# Fitting a nanobody to the strands of a bacterial cytosolic protein

The target, a cytosolic protein from bacteria, offers a chemically mixed surface: β-strands on which hydrophobic side chains lie close to glutamates and small polar groups. A binder has to cover the greasy patches without leaving charges or hydrogen-bonding groups short of partners. All structures and binding effects described here are computed, not measured.

Target sequence: MGIFTRFKKQIETSDQNTDDSLKTHYYKATFNQLFQSVEKIFHDDADCQVITVSKDHGEIAVEVKKPIPCFLIITVVSVKSMETAVDFNISSEKFSLVGINPVLKTRITAYYKRIGQLHNLIGIKKNS

Starting nanobody: QVQLQESGGGLVQAGGSLRLSCAASGSGYEIVTMGWYRQAPGKLRELVAAISYDGSTNYADSVKGRFTISRDNAKNTVYLQMNSLKAEDTAVYYCNAIGKRGGKYSFYWGQGTQVTVSS

Structure prediction before any mutation:
């Protein structure tokens, strides 16, 4: 047994995240519009394999193969008419610091940007 | 923690069948997705089949029509029925589960079970 232990790395978005780039993003779209767009983004990505799609739970599970292998859960939730939220949970078994990993964070922010190219970003929920 | 126990692998002639089972155990987690991956020597691990809690399935193109995944939610057990096996199906098959608890997701892997298809 080596003296070094591999650590799993996980980042999740939420309204309570202290990093604004990792706060939940809200888009001006219906649930159906946003869910369909997110599903298409990952189906069209050659570096991704969609594992399952659970529309009833608003969840998509994805394996991201490059640049670092990781697993991704996307959650889509209708908040009100024409306001739909997207959250990400991403994990990797690569060596990484808990909480913030530049590679995993860059991945999440890029996905939010791609969604924003398809749907108008309303914003994030600032903690007052 | 979720623990995964695979069974049902082995040696089989081409054209034959095997049925893999994977039982998930552990407390405090809702199992969202279970599935099977495989890895042949010198190749990357690849998804074979997955099934969500609501019964939605996904299959690799190479196994569609030959393999069937099913799930017993009461037992947290997933099954992979593998028919019309080919030499290229030879690999270590890994059970995978995604568990959820309090909005957090965790990913679990079995130790793997060898499937060898002889010509």

Numbering is sequential along each chain and follows no antibody scheme. Residues belong to the binder unless marked as the target's. Initially, CDR2 lies along target residues V50 to H57, while CDR3 reaches target F71, I73 and N89. Each step mutates the incumbent, the best design so far, and is compared with it.

## The CDR2 loop

Problem 1. How would you characterise the impact of D54→F with N58→L, both in CDR2, on the bound state?

Solution. It is predicted to be destabilised. D54 hydrogen-bonds to target S54, and N58 to the backbone of target V50 and I51. Neither new side chain can form such bonds, and the variant finds no reliable binding position. The two effects cannot be separated here.

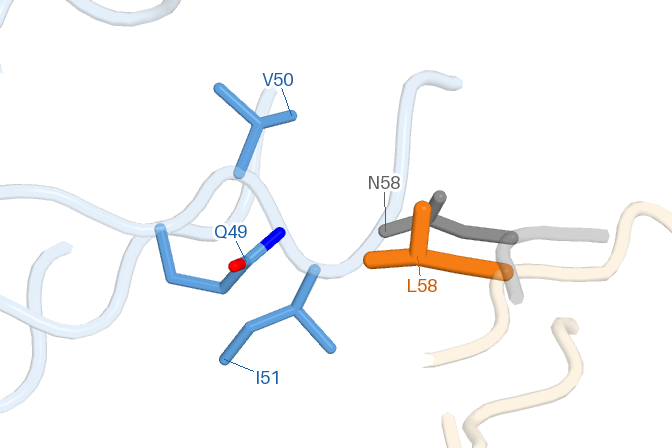
N58→L beside target Q49, V50 and I51, with the old side chain gray, the new one orange and target residues blue. Throughout, dashed lines are the polar contacts of just the one model drawn; the text counts only contacts that most of the models share.

Problem 2. Does N58→V alone weaken the interaction?

Solution. Yes, it is predicted to, and again the complex is poorly defined. Valine has no amide to offer the backbone of target V50 and I51, which suggests that this stretch needs a polar partner.

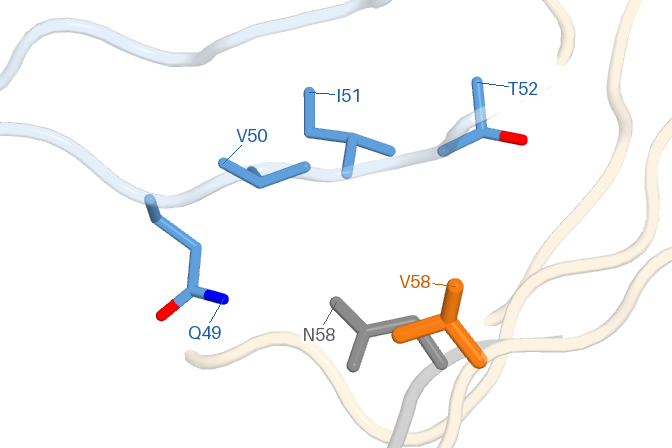
N58→V beside target Q49, V50, I51 and T52.

Problem 3. Can you tell whether I51→G in CDR2 improves or worsens binding?

Solution. It worsens predicted binding and leaves the docking uncertain. I51 only grazes target T52, so lost contact explains little. Its side chain may instead support the loop, which glycine would loosen.

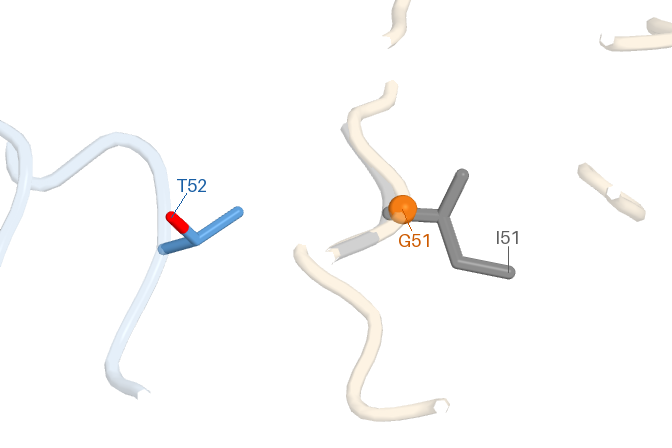
I51→G near target T52, overlaid on the earlier design's pose.

Problem 4. Estimate whether I51→L improves, impairs or maintains binding.

Solution. It likely impairs it, with no dependable placement predicted. Leucine keeps the size and hydrophobicity but moves the branch point. Together with the glycine result, this hints that isoleucine's particular shape matters within the nanobody.

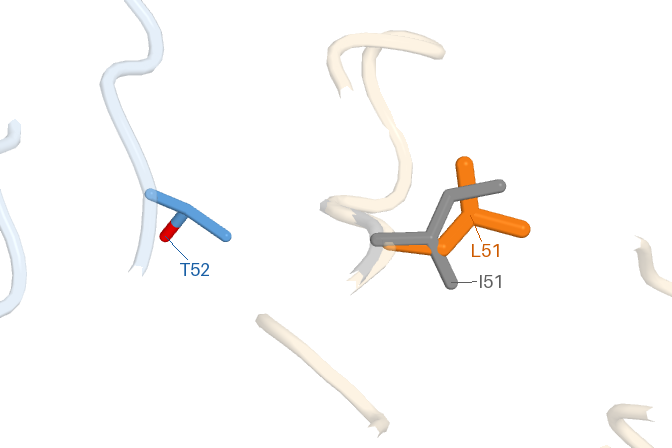
I51→L near target T52, superimposed on the earlier design's pose.

Problem 5. Does D54→Y compromise binding relative to the incumbent?

Solution. No, it is a predicted improvement and becomes the incumbent. Aspartate bonds to target S54 but sits near the like charge of target D56. Tyrosine removes that repulsion and rests against target S54 and H57. S52 gains a hydrogen bond to target S54, and S56 one to the backbone of target V53. These changes apparently outweigh the loss of the K100 salt bridge and Y105 packing at target E59.

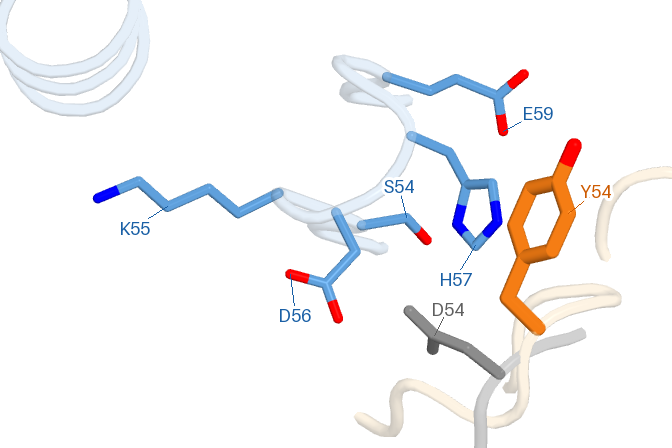
D54→Y among target S54, K55, D56, H57 and E59.

## CDR2 and CDR3 side by side

Problem 6. Should you expect Y54→D in CDR2 with G102→D in CDR3 to boost binding?

Solution. No, expect a steep decline, with no settled complex. The first mutation gives up the ring's contacts with target S54 and H57. The second replaces a flexible glycine that has no lasting target contact. Two added negative charges plausibly suit this acidic surface poorly, though their shares are unknown.

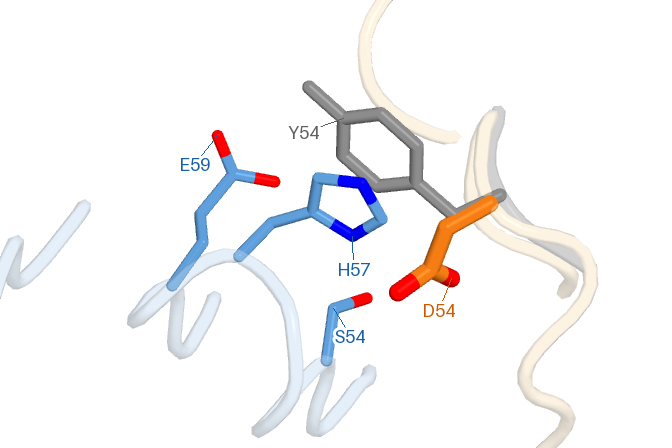
Y54→D near target S54, H57 and E59, overlaid on the earlier design's pose.

Problem 7. What do S56→G in CDR2 and Y105→H in CDR3 do to the bound state?

Solution. They strongly destabilise it in the prediction, and no clear docking emerges. S56 bonds to the backbone of target V53, while Y105 covers target I73 and N89 and bonds through its own backbone to target Q10. Losing the serine hydroxyl or shrinking the ring could each be responsible.

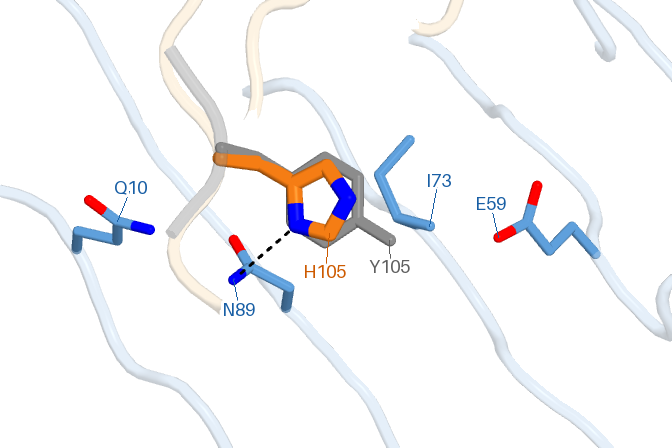
Y105→H among target Q10, E59, I73 and N89.

Problem 8. Does N58→H weaken the interaction?

Solution. Yes, the computed interaction is weaker. Histidine leans on target I51 but loses asparagine's bonds to the backbone of target V50 and I51. Polarity alone seems insufficient, so the amide's geometry probably matters.

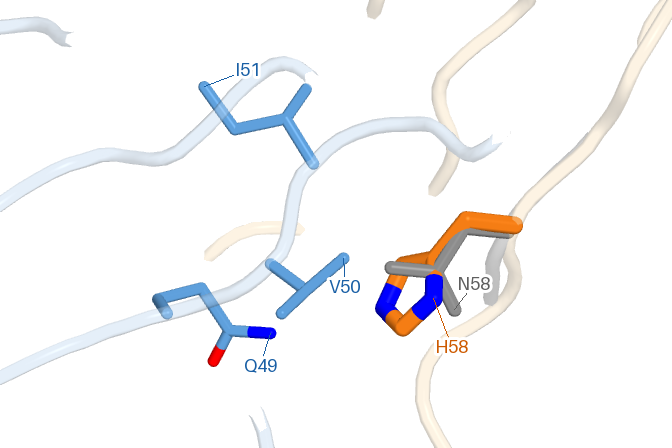
N58→H beside target Q49, V50 and I51.

Problem 9. Does S56→R in CDR2, combined with F107→M in CDR3, improve or worsen binding?

Solution. The pair is predicted to worsen it. Arginine gives up the bond to the backbone of target V53 and merely brushes target T52 to S54. Methionine keeps phenylalanine's contact with target F71 but not with target S91, and framework W109 loses touch with target F71. Either mutation could account for the decline.

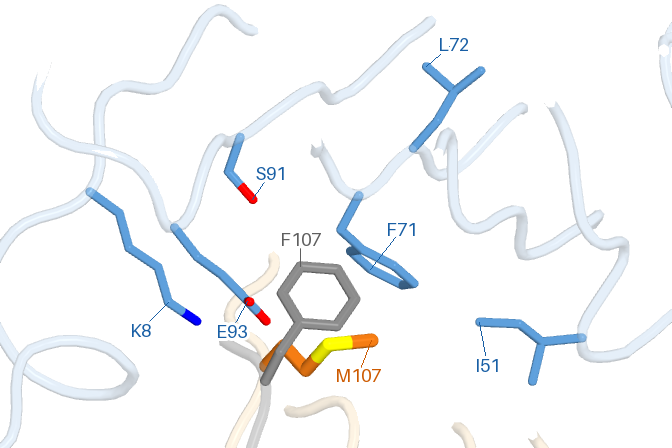
F107→M near target I51, F71, S91 and E93.

## Around target E59 and I51

Problem 10. Estimate the effect of Y53→R in CDR2 on binding.

Solution. It is predicted to improve binding and is carried forward. In the incumbent, Y53 makes no persistent contact. Arginine forms a salt bridge with target E59, plausibly filling the role that K100 lost in step 5. S56 also gains a hydrogen bond to target S54.

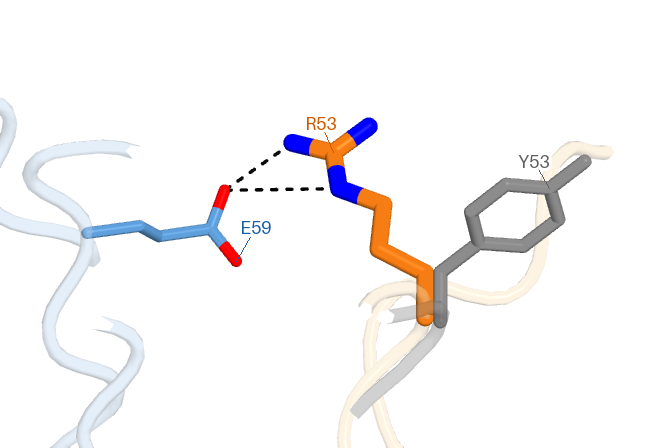
Y53→R beside target E59.

Problem 11. Does T33→W in CDR1 compromise binding?

Solution. Yes, severely, according to the prediction. Threonine sits against target T52, and tryptophan reaches target I51 as well. Y37, N58 and F107 pick up packing on target E63, I51 and S92 respectively, but A50 loses target I51. The added contacts do not explain the drop; the bulky indole may distort a close fit.

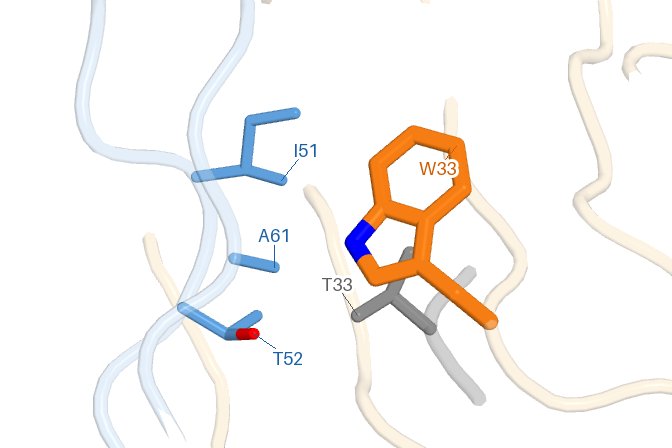
T33→W beside target I51, T52 and A61.

## CDR3 across the sheet

Problem 12. Should you expect G103→N to boost binding?

Solution. No, expect little change, so the incumbent stays. Glycine only skims target Q10, E12 and N89. Asparagine touches and hydrogen-bonds to target E12, and its backbone bonds to target N89. Such bonds may do little more than replace those made with water.

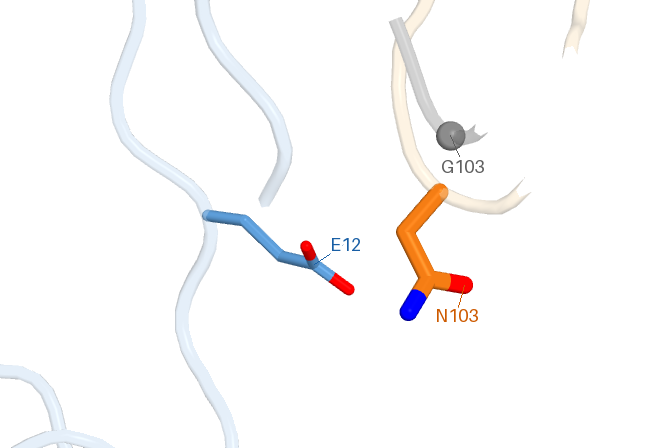
G103→N beside target E12.

Problem 13. How do G99→A and F107→M together affect the bound state?

Solution. It is predicted to be greatly stabilised, and both mutations join the incumbent. Position 99 has no regular target contact before or after. Methionine lies on target F71 as phenylalanine did, and Y105 now reaches that ring too. Alanine may stiffen the loop, or methionine may leave room for Y105. F107→M also appears in the weaker pair of step 9, and neither mutation is tested alone, so neither can claim the gain.

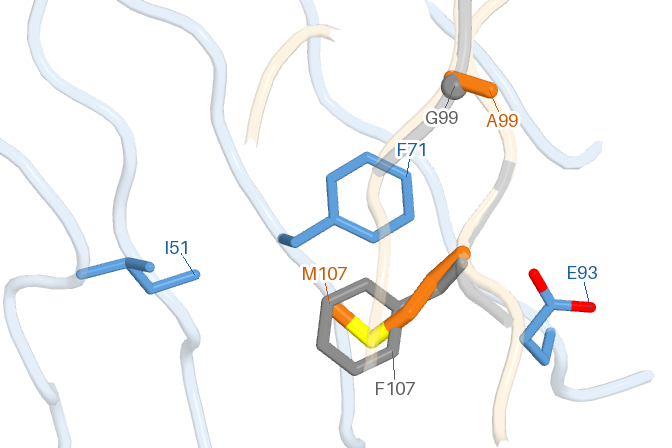
F107→M and G99→A near target I51, F71 and E93.

Problem 14. Does Y105→F weaken the interaction?

Solution. Yes, a weakening is predicted. The ring keeps target I73 and N89 but trades target F71 for S91, and the backbone bond moves from target Q10 to S91. G103 and S106 gain bonds to target N89 and E93, while Y37 loses its bond to target E63 and I98 leaves target I73. The tyrosine hydroxyl may help position the whole loop.

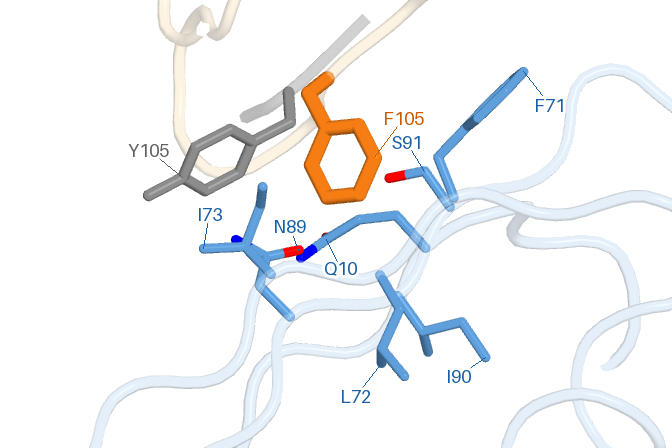
Y105→F among target Q10, F71, I73, N89 and S91.

Problem 15. Can you tell whether Y105→Q improves or worsens binding?

Solution. It worsens modelled binding. Glutamine still touches target I73 and N89 and adds hydrogen bonds to target N89 and S91, but the target F71 contact and Q10 bond disappear. Phenylalanine loses the same two, suggesting that they matter more than the replacements.

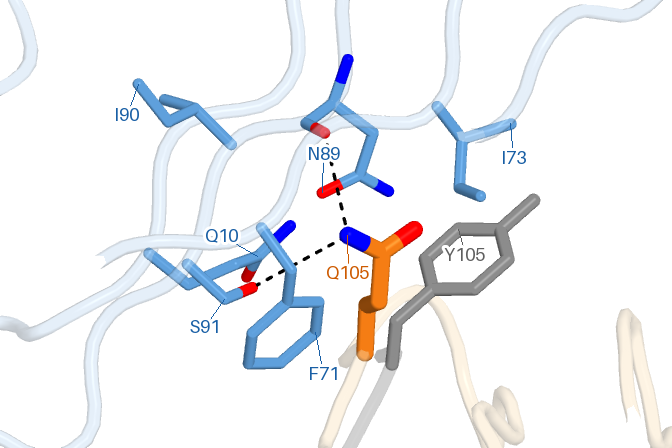
Y105→Q among target Q10, F71, I73, N89 and S91.

## Near target T52

Problem 16. Estimate whether S52→T in CDR2 improves, impairs or maintains binding.

Solution. It is expected to impair it. Threonine still meets target T52 but loses serine's hydrogen bond to target S54. S56 loses its bond to that same residue, and Y54 comes away from target E59. The extra methyl probably disturbs a compact polar network.

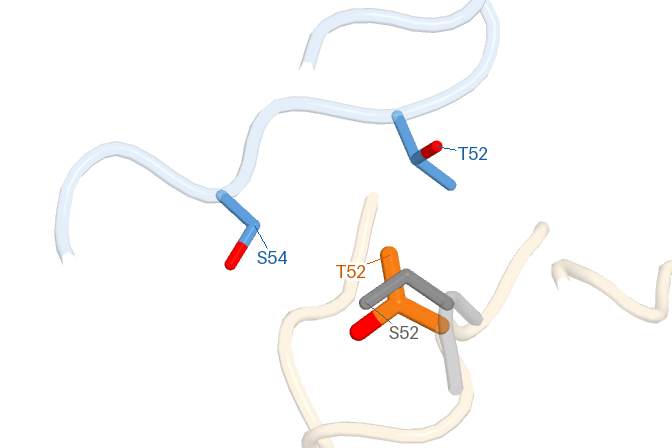
The binder's S52→T beside target T52 and S54.

Problem 17. Does V32→Y in CDR1 compromise binding relative to the incumbent?

Solution. Yes, the predicted loss is large. Valine hardly reaches target E59 and I73, whereas tyrosine bonds to the first and presses on the second. However, I98 shifts from target I73 to I51, and the bonds from Y37 to target E63 and Y105 to target Q10 vanish. K104 gains a bond to the backbone of target S92 and a salt bridge with target E93. The ring seems to displace better contacts than it creates.

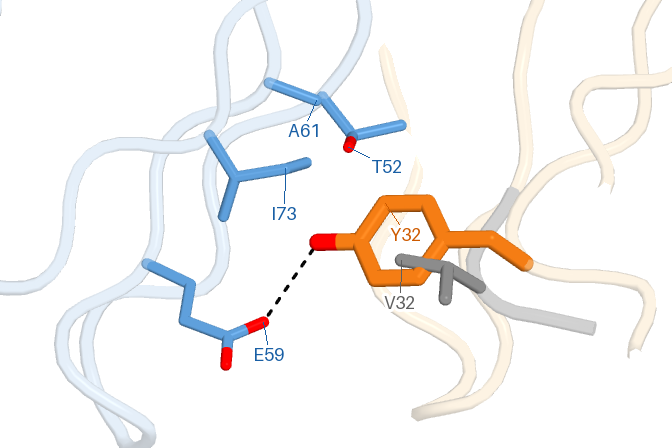
V32→Y among target T52, E59, A61 and I73.

## The resulting interface

The best design is that of step 13, carrying Y53→R, D54→Y, G99→A and F107→M. Its predicted binding is far better than the starting nanobody's, and its interface is modelled with confidence.

Final sequence: QVQLQESGGGLVQAGGSLRLSCAASGSGYEIVTMGWYRQAPGKLRELVAAISRYGSTNYADSVKGRFTISRDNAKNTVYLQMNSLKAEDTAVYYCNAIAKRGGKYSMYWGQGTQVTVSS

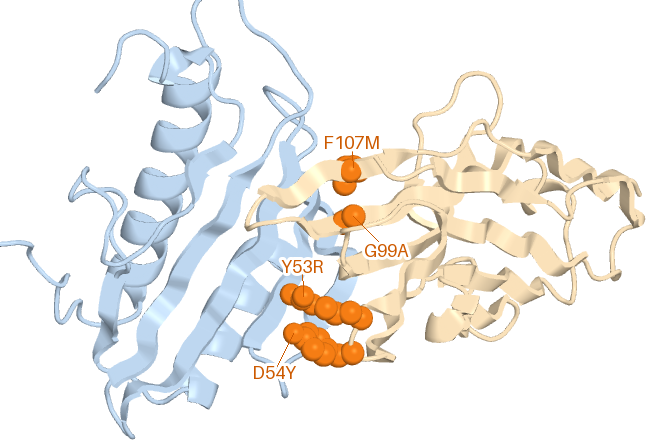
The final complex, with the target pale blue, the binder pale orange and side chains that differ from the start as orange spheres.

## What the target wants

Along target V50 to S54, the predictions favour compact polar side chains: N58 for the exposed backbone, and S52 and S56 around target S54. They favour an arginine at 53 to pair with target E59, and an uncharged tyrosine at 54 against target S54 and H57.

Over target F71 and I73, they favour hydrophobic cover from I98, Y105 and M107, the last in company with A99. Tyrosine is the preferred residue at 105, where the backbone also bonds to target Q10. The framework contributes L47 against target Q49 and a bond from Y37 to target E63.

The predictions argue against large aromatics at 32 and 33, replacing the binder's I51, extra bulk at 52 and, more tentatively, added negative charge. New contacts are best judged by what they displace, since several variants gain some and still lose predicted affinity.